The target is TssJ, a type VI secretion system lipoprotein from Piscirickettsia salmonis.

Target sequence: MHLNVSATDHLNPDINRHPSPVVMYLYTMKQRELFDLANFKSLTNPSKTLDDSLVKSYIFEIYPGQAKALSLPLTKTENYIGIFAAYRKLPSENWKKVIDISTHPSSVTLTIKLDSNTMHINQ

Starting minibinder sequence: QNEFEEQLRILARIFLSKEEYKKFQKIMEKGKLSEEDLEELLSAFVDAYLKGGPFERFRVLLEFIKQ

All structures and outcomes below come from computation, so they are plausible predictions that no experiment has checked.

## Mutant 1: position 16

The binder's Leu16, a loop residue with no stable contact to the target, is changed to Met. The replacement is predicted to strengthen binding, and this mutant becomes the incumbent, the best design so far and the base for the next change.

Met16 makes no stable contact either. Next door, binder Phe15 gains packing against target Tyr87, while binder Glu3 loses its packing against target Pro46. Any benefit is probably indirect, perhaps through the way the loop positions Phe15.

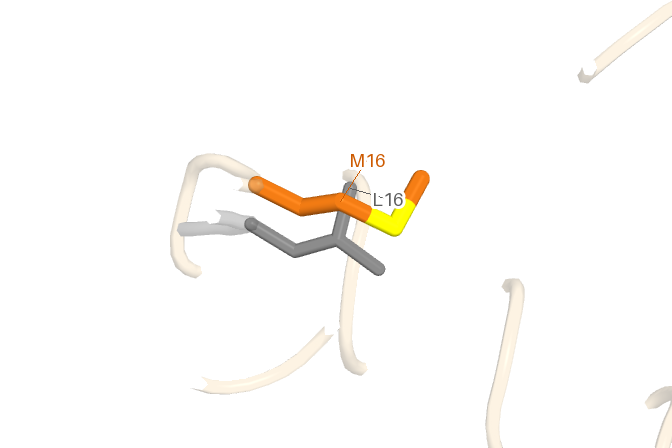
Leu16 to Met, with the old side chain in gray and the new one in orange; target residues are blue in these close-ups, but none is near enough to appear here. The close-ups each come from a single predicted structure, whose polar contacts are dashed; the text goes by what most predictions agree on, which may be fewer bonds.

## Mutant 2: position 14

Ile14 to Ala shortens a side chain in the binder's first helix. The isoleucine rests on target Pro21 and Val22, and its backbone hydrogen-bonds to target Arg88. The mutant scores far below the incumbent and is dropped.

The model no longer places the binder with confidence. Alanine has the same backbone groups, so the likely cause is the loss of the hydrophobic bulk that covers the proline and valine.

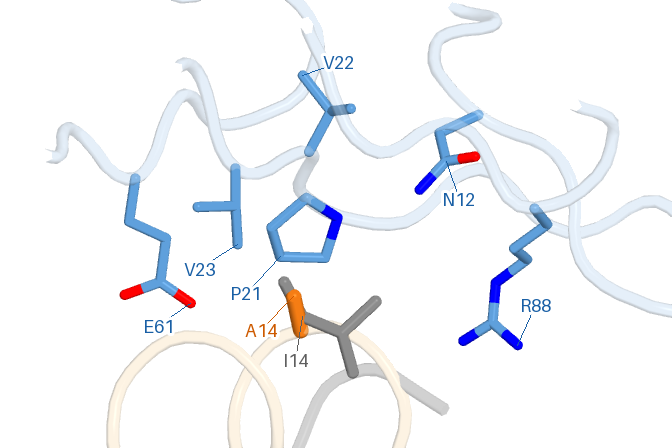
Ile14 to Ala, with target Asn12, Pro21, Val22, Val23, Glu61 and Arg88.

## Mutant 3: positions 3, 13, 42 and 43

This mutant combines Glu3 to Tyr and Arg13 to Tyr in the first helix with Leu42 to Thr and Ser43 to Trp in the third. Glu3 and Leu42 only graze target Ser57 and Thr44, respectively. Arg13 forms a salt bridge with target Glu61 and a hydrogen bond with target Tyr63, and Ser43 hydrogen-bonds to target Lys41. Together the replacements are predicted to weaken binding greatly, so the incumbent stays.

No reliable binding mode emerges. Losing the arginine's charge and putting a large ring in place of a small serine are both plausible causes, but this mutant cannot separate them.

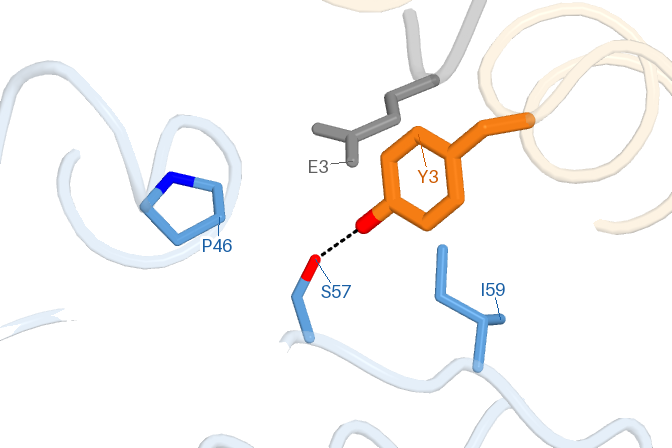
Glu3 to Tyr, with target Pro46, Ser57 and Ile59.

## Mutant 4: positions 3, 4, 15 and 49

The binder takes Glu3 to Asp, Phe4 to Met, Phe15 to Leu and Tyr49 to Asn. On the target, Glu3 brushes Ser57, Phe4 lies against Asn45, and Phe15 against Tyr87 and Arg88. Tyr49, in the third helix, packs against target Phe40 and Tyr87 and hydrogen-bonds to the Tyr87 backbone. The combination is expected to hurt badly and is not kept.

Asp3 now hydrogen-bonds to target Ser57, and Asn49 to the backbone of target Ala86. However, Met4 has no lasting contact, Leu15 hardly reaches target Arg88, and binder Ile14 loses its backbone hydrogen bond to that arginine. The new polar contacts apparently cannot repay the lost packing, although no single replacement can be blamed.

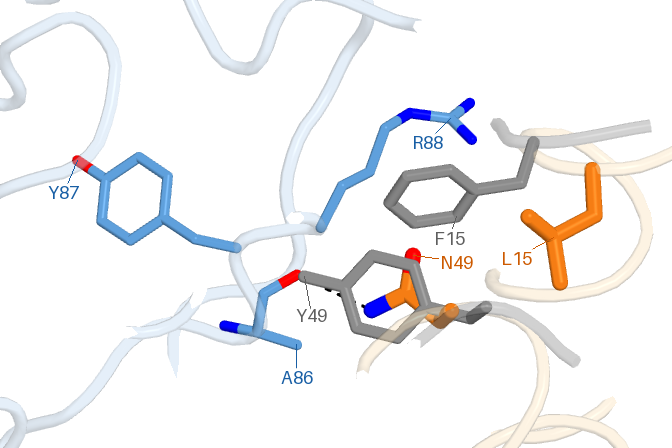
Tyr49 to Asn and Phe15 to Leu, with the old binder laid onto the new pose beside target Ala86, Tyr87 and Arg88.

## Mutant 5: position 10

Ile10 to Leu swaps one isomer for another in the binder's first helix, where the isoleucine lies against target Val23 and Glu61. A large drop in binding strength is predicted, and Ile10 is retained.

Leu10 touches the same target residues, so the contacts do not explain the result. The position may be sensitive to side-chain shape.

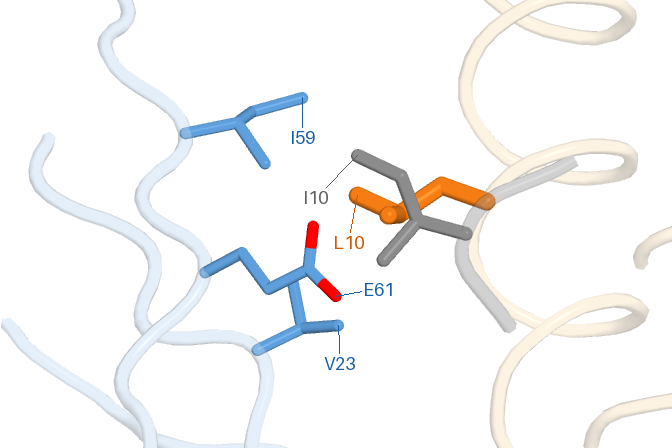
Ile10 to Leu, with target Val23, Ile59 and Glu61.

## Mutant 6: position 47

Asp47 in the binder's third helix, which lies against target Lys41 and forms a salt bridge with it, becomes Asn. This is expected to hurt a great deal, and the incumbent is unchanged.

The binder's placement becomes uncertain. Asparagine is nearly the same size as aspartate but neutral, which points to the negative charge as the feature that suits the lysine.

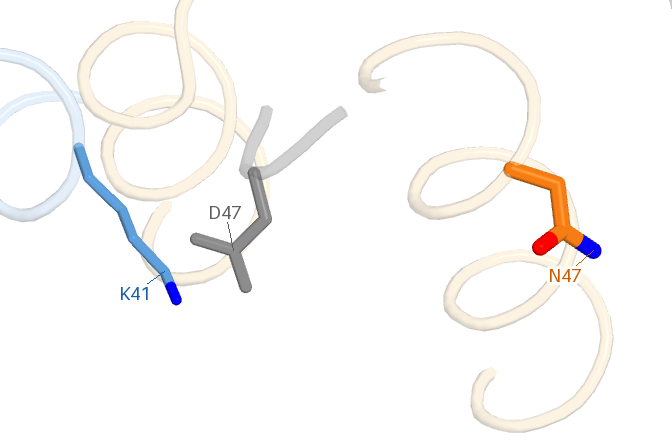
Asp47 to Asn, with the mutant laid onto the earlier design's pose beside target Lys41.

## Mutant 7: position 13

Arg13 to Met alters the binder residue that pairs with target Glu61 and hydrogen-bonds to target Tyr63. The mutant scores far below the incumbent and is set aside.

The model cannot settle on a complex. Methionine is long and flexible but offers neither a charge nor a side-chain hydrogen-bond donor. The loss of these polar interactions is the likely cause, and it may also have contributed in mutant 3, where Tyr removes the same charge.

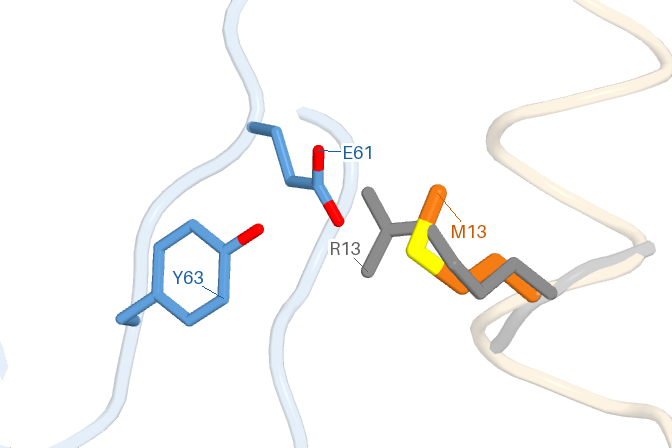
Arg13 to Met, with the mutant laid onto the earlier design's pose beside target Glu61 and Tyr63.

## Mutant 8: position 46

Val46 to Leu enlarges a side chain in the binder's third helix that sits against target Phe40 and Lys41. The replacement is predicted to weaken binding, so Val46 stays.

Leu46 contacts target Phe40 and Thr44, and other contacts shift. Binder Ile14 gains target Glu61 but loses Val22 and the hydrogen bond to Arg88. Binder Phe15 loses target Tyr87, while binder Tyr49 gains hydrogen bonds to target Asn12 and the Ala86 backbone. The longer side chain probably nudges the whole binder into a poorer fit.

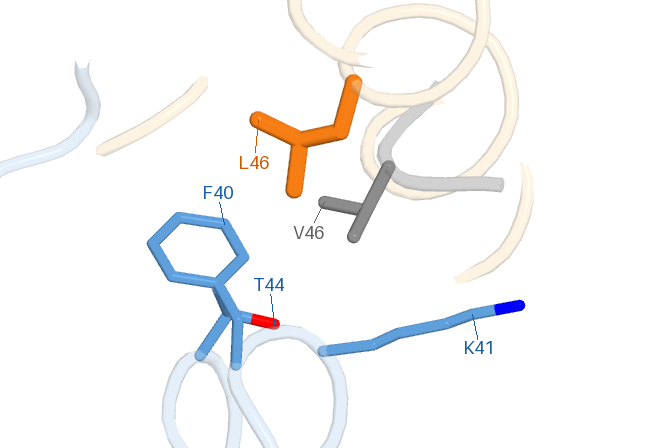
Val46 to Leu, with target Phe40, Lys41 and Thr44.

## Mutant 9: position 6

Glu6, in the binder's first helix and without a persistent target contact, is replaced by Ile. The mutant scores above the incumbent and takes its place.

Ile6 lightly touches target Ile59, and binder Tyr49 gains packing against target Ala86. A nonpolar side chain may be a better neighbor for Ile59 than a carboxylate, though so light a contact is only a partial explanation.

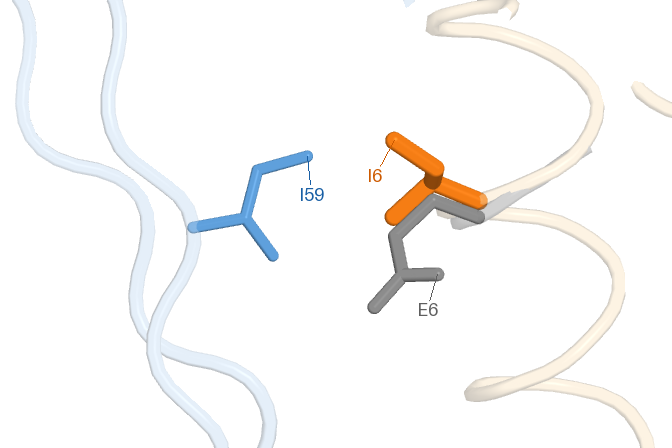
Glu6 to Ile, with target Ile59.

## Mutant 10: position 7

Gln7 to Ile changes a well-connected residue in the binder's first helix. The glutamine nestles among target Tyr25, Thr44 and Ile59, hydrogen-bonding to Tyr25 and to the Thr44 backbone. Binding is predicted to weaken sharply, and the replacement is discarded.

The model finds no convincing pose. The site seems to need an amide that can reach those polar groups, and isoleucine's side chain cannot hydrogen-bond at all.

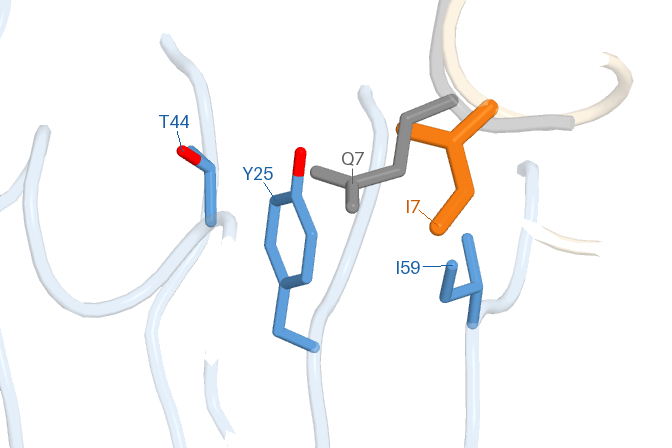
Gln7 to Ile, with the mutant laid onto the earlier design's pose beside target Tyr25, Thr44 and Ile59.

## Mutant 11: position 49

The binder's Tyr49 becomes Met. The tyrosine lies against target Phe40, Ala86 and Tyr87 and hydrogen-bonds to the Tyr87 backbone. The replacement is expected to help, and the mutant is the new incumbent.

Met49 keeps only the contact with Phe40. Elsewhere, binder Phe15 gains packing against target Ala86, binder Ile14 meets target Glu61, and binder Arg13 regains its hydrogen bond to target Tyr63. A slimmer hydrophobic side chain may let the first helix settle better while still covering Phe40. The Asn in mutant 4 does not keep that cover.

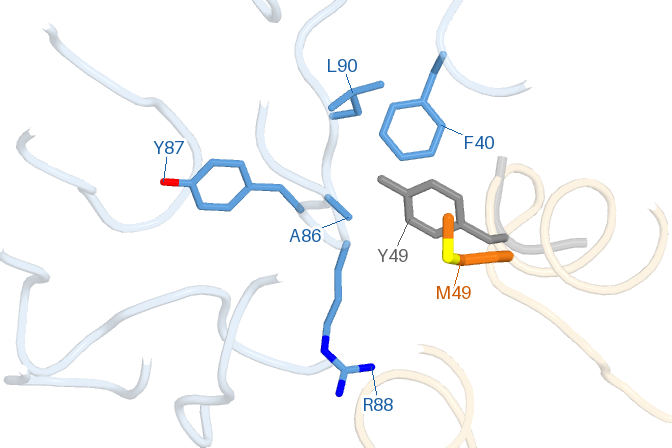
Tyr49 to Met, with target Phe40, Ala86, Tyr87, Arg88 and Leu90.

## Mutant 12: position 46

Val46 to Asn puts a polar group where the binder's valine meets target Phe40, Lys41 and Thr44. This mutant scores far below the incumbent and goes no further.

Its docking is too uncertain to read contacts from. Burying an amide against Phe40 is probably costly. Taken with the leucine result, this suggests that the site prefers a side chain that is both nonpolar and compact.

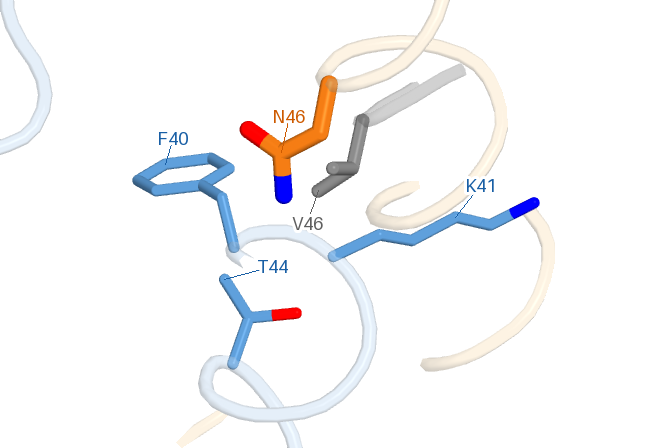
Val46 to Asn, with target Phe40, Lys41 and Thr44.

## Mutant 13: position 4

Phe4 to Met is now made alone, at the binder position that leans on target Asn45. Predicted binding is essentially unchanged, and the incumbent keeps Phe4.

Met4 has no stable contact, while binder Glu39 gains a salt bridge to target Lys48 and binder Leu42 packs against target Thr44. The ring's contact appears dispensable or easily offset, which makes this replacement an unlikely main cause of the drop in mutant 4.

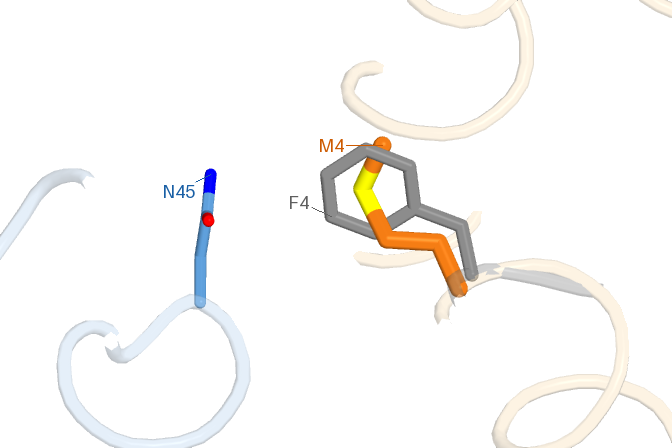
Phe4 to Met, with target Asn45.

## Mutant 14: positions 7, 11, 15 and 50

The binder receives Gln7 to Asn, Leu11 to Trp, Phe15 to Ala and Leu50 to Phe. Gln7 hydrogen-bonds to target Tyr25 and the Thr44 backbone and also touches Ile59. Leu11 rests on target Val23, Phe15 on target Ala86, Tyr87 and Arg88, and Leu50 on target Phe40. The set is predicted to weaken binding severely and is rejected.

The model gives no dependable arrangement of the chains. Asn may be too short for the glutamine's hydrogen bonds, Ala removes a ring, and Trp and Phe may crowd the interface. Their separate effects are unknown.

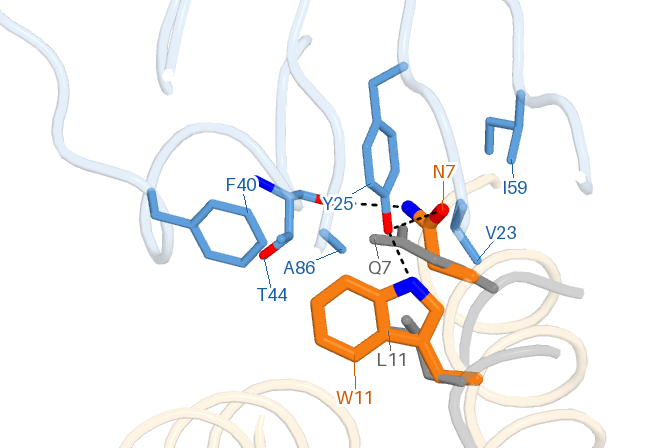
Gln7 to Asn and Leu11 to Trp, with target Val23, Tyr25, Phe40, Thr44, Ile59 and Ala86.

## Mutant 15: positions 3, 10, 51 and 59

Glu3 to Gln and Ile10 to Phe in the binder's first helix come with Lys51 to Glu in the third and Arg59 to Leu in the fourth. Of the old residues, only Ile10 has a steady target contact, with Glu61. The combination is expected to help, and all its replacements pass into the incumbent.

Phe10 spans target Ile59 and Glu61, and Gln3 skims target Ser57 and Ile59. Glu51 and Leu59 make no lasting contact. Binder Ile14 trades target Glu61 for Val22, and binder Phe15 loses target Ala86 and Tyr87. A flat ring may cover this stretch of strand better than either Ile or Leu, but the gain cannot be assigned to Phe10 alone.

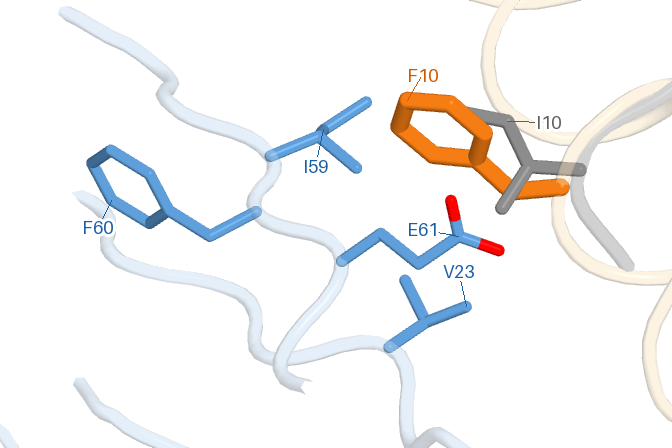
Ile10 to Phe, with target Val23, Ile59, Phe60 and Glu61.

## Mutant 16: position 41

Leu41 to Ile changes a residue in the binder's third helix that has no stable target contact. The mutant scores about level with the incumbent, which is retained.

Ile41 also stays clear of the target. A conservative swap outside the contact surface probably gives binding little to respond to.

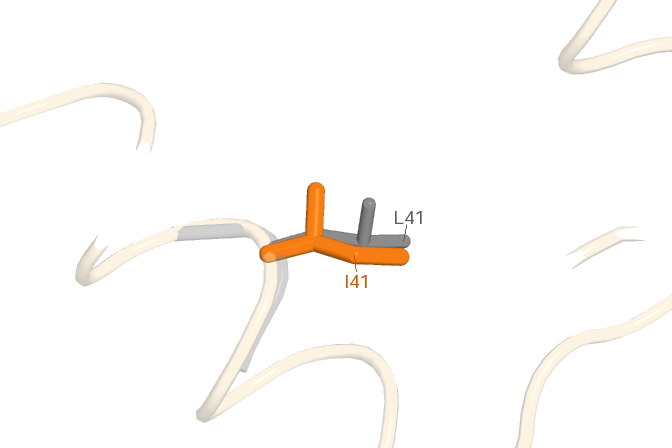
Leu41 to Ile, with no target residue near enough to be drawn.

## The resulting design

The best design overall is mutant 15, which differs from the start by Glu3 to Gln, Glu6 to Ile, Ile10 to Phe, Leu16 to Met, Tyr49 to Met, Lys51 to Glu and Arg59 to Leu. It scores far above the starting design, and its interface is modelled with confidence.

Final sequence: QNQFEIQLRFLARIFMSKEEYKKFQKIMEKGKLSEEDLEELLSAFVDAMLEGGPFERFLVLLEFIKQ

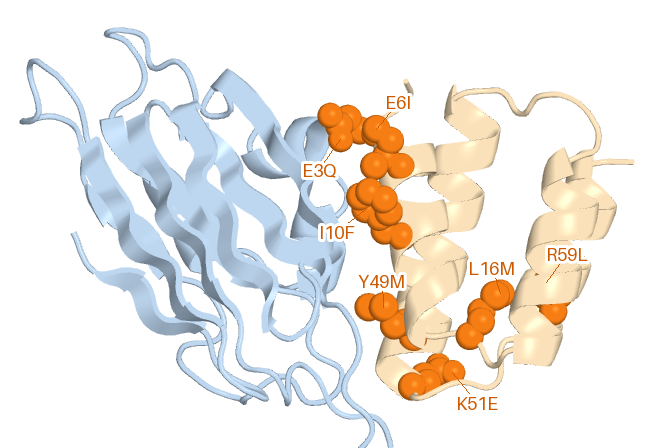
The whole final complex, with the target in pale blue, the binder in pale orange and the side chains that differ from the start as orange spheres.

## What TssJ wants from a binder

The predictions favor an interface built on the binder's first and third helices, with polar side chains matched to specific partners. Gln7 supplies an amide for target Tyr25 and the Thr44 backbone. Arg13 offers a positive charge to target Glu61 and a hydrogen bond to Tyr63, and Asp47 offers a negative charge to target Lys41. Binder Glu39 and Ser43 add hydrogen bonds to target Asn45 and Lys41, though neither is tested alone.

Among the nonpolar positions, the predictions favor Ile14's bulk over target Pro21 and Val22, a compact Val46 against target Phe40, and Met over Tyr at position 49. A hydrophobic residue at position 6, near target Ile59, and Met in the loop at position 16 are also preferred. Phe10 across target Ile59 and Glu61 belongs to the best design, as do Leu11 on target Val23, Phe15 on target Arg88 and Leu50 on target Phe40, but the evidence for these comes only from combined replacements.

Binder positions 4 and 41 tolerate the swaps tried. The changes to avoid, according to the predictions, are removing the charge at 13 or 47, replacing the amide at 7 with a hydrophobic group, shrinking 14, making 46 larger or polar, and putting Leu at 10.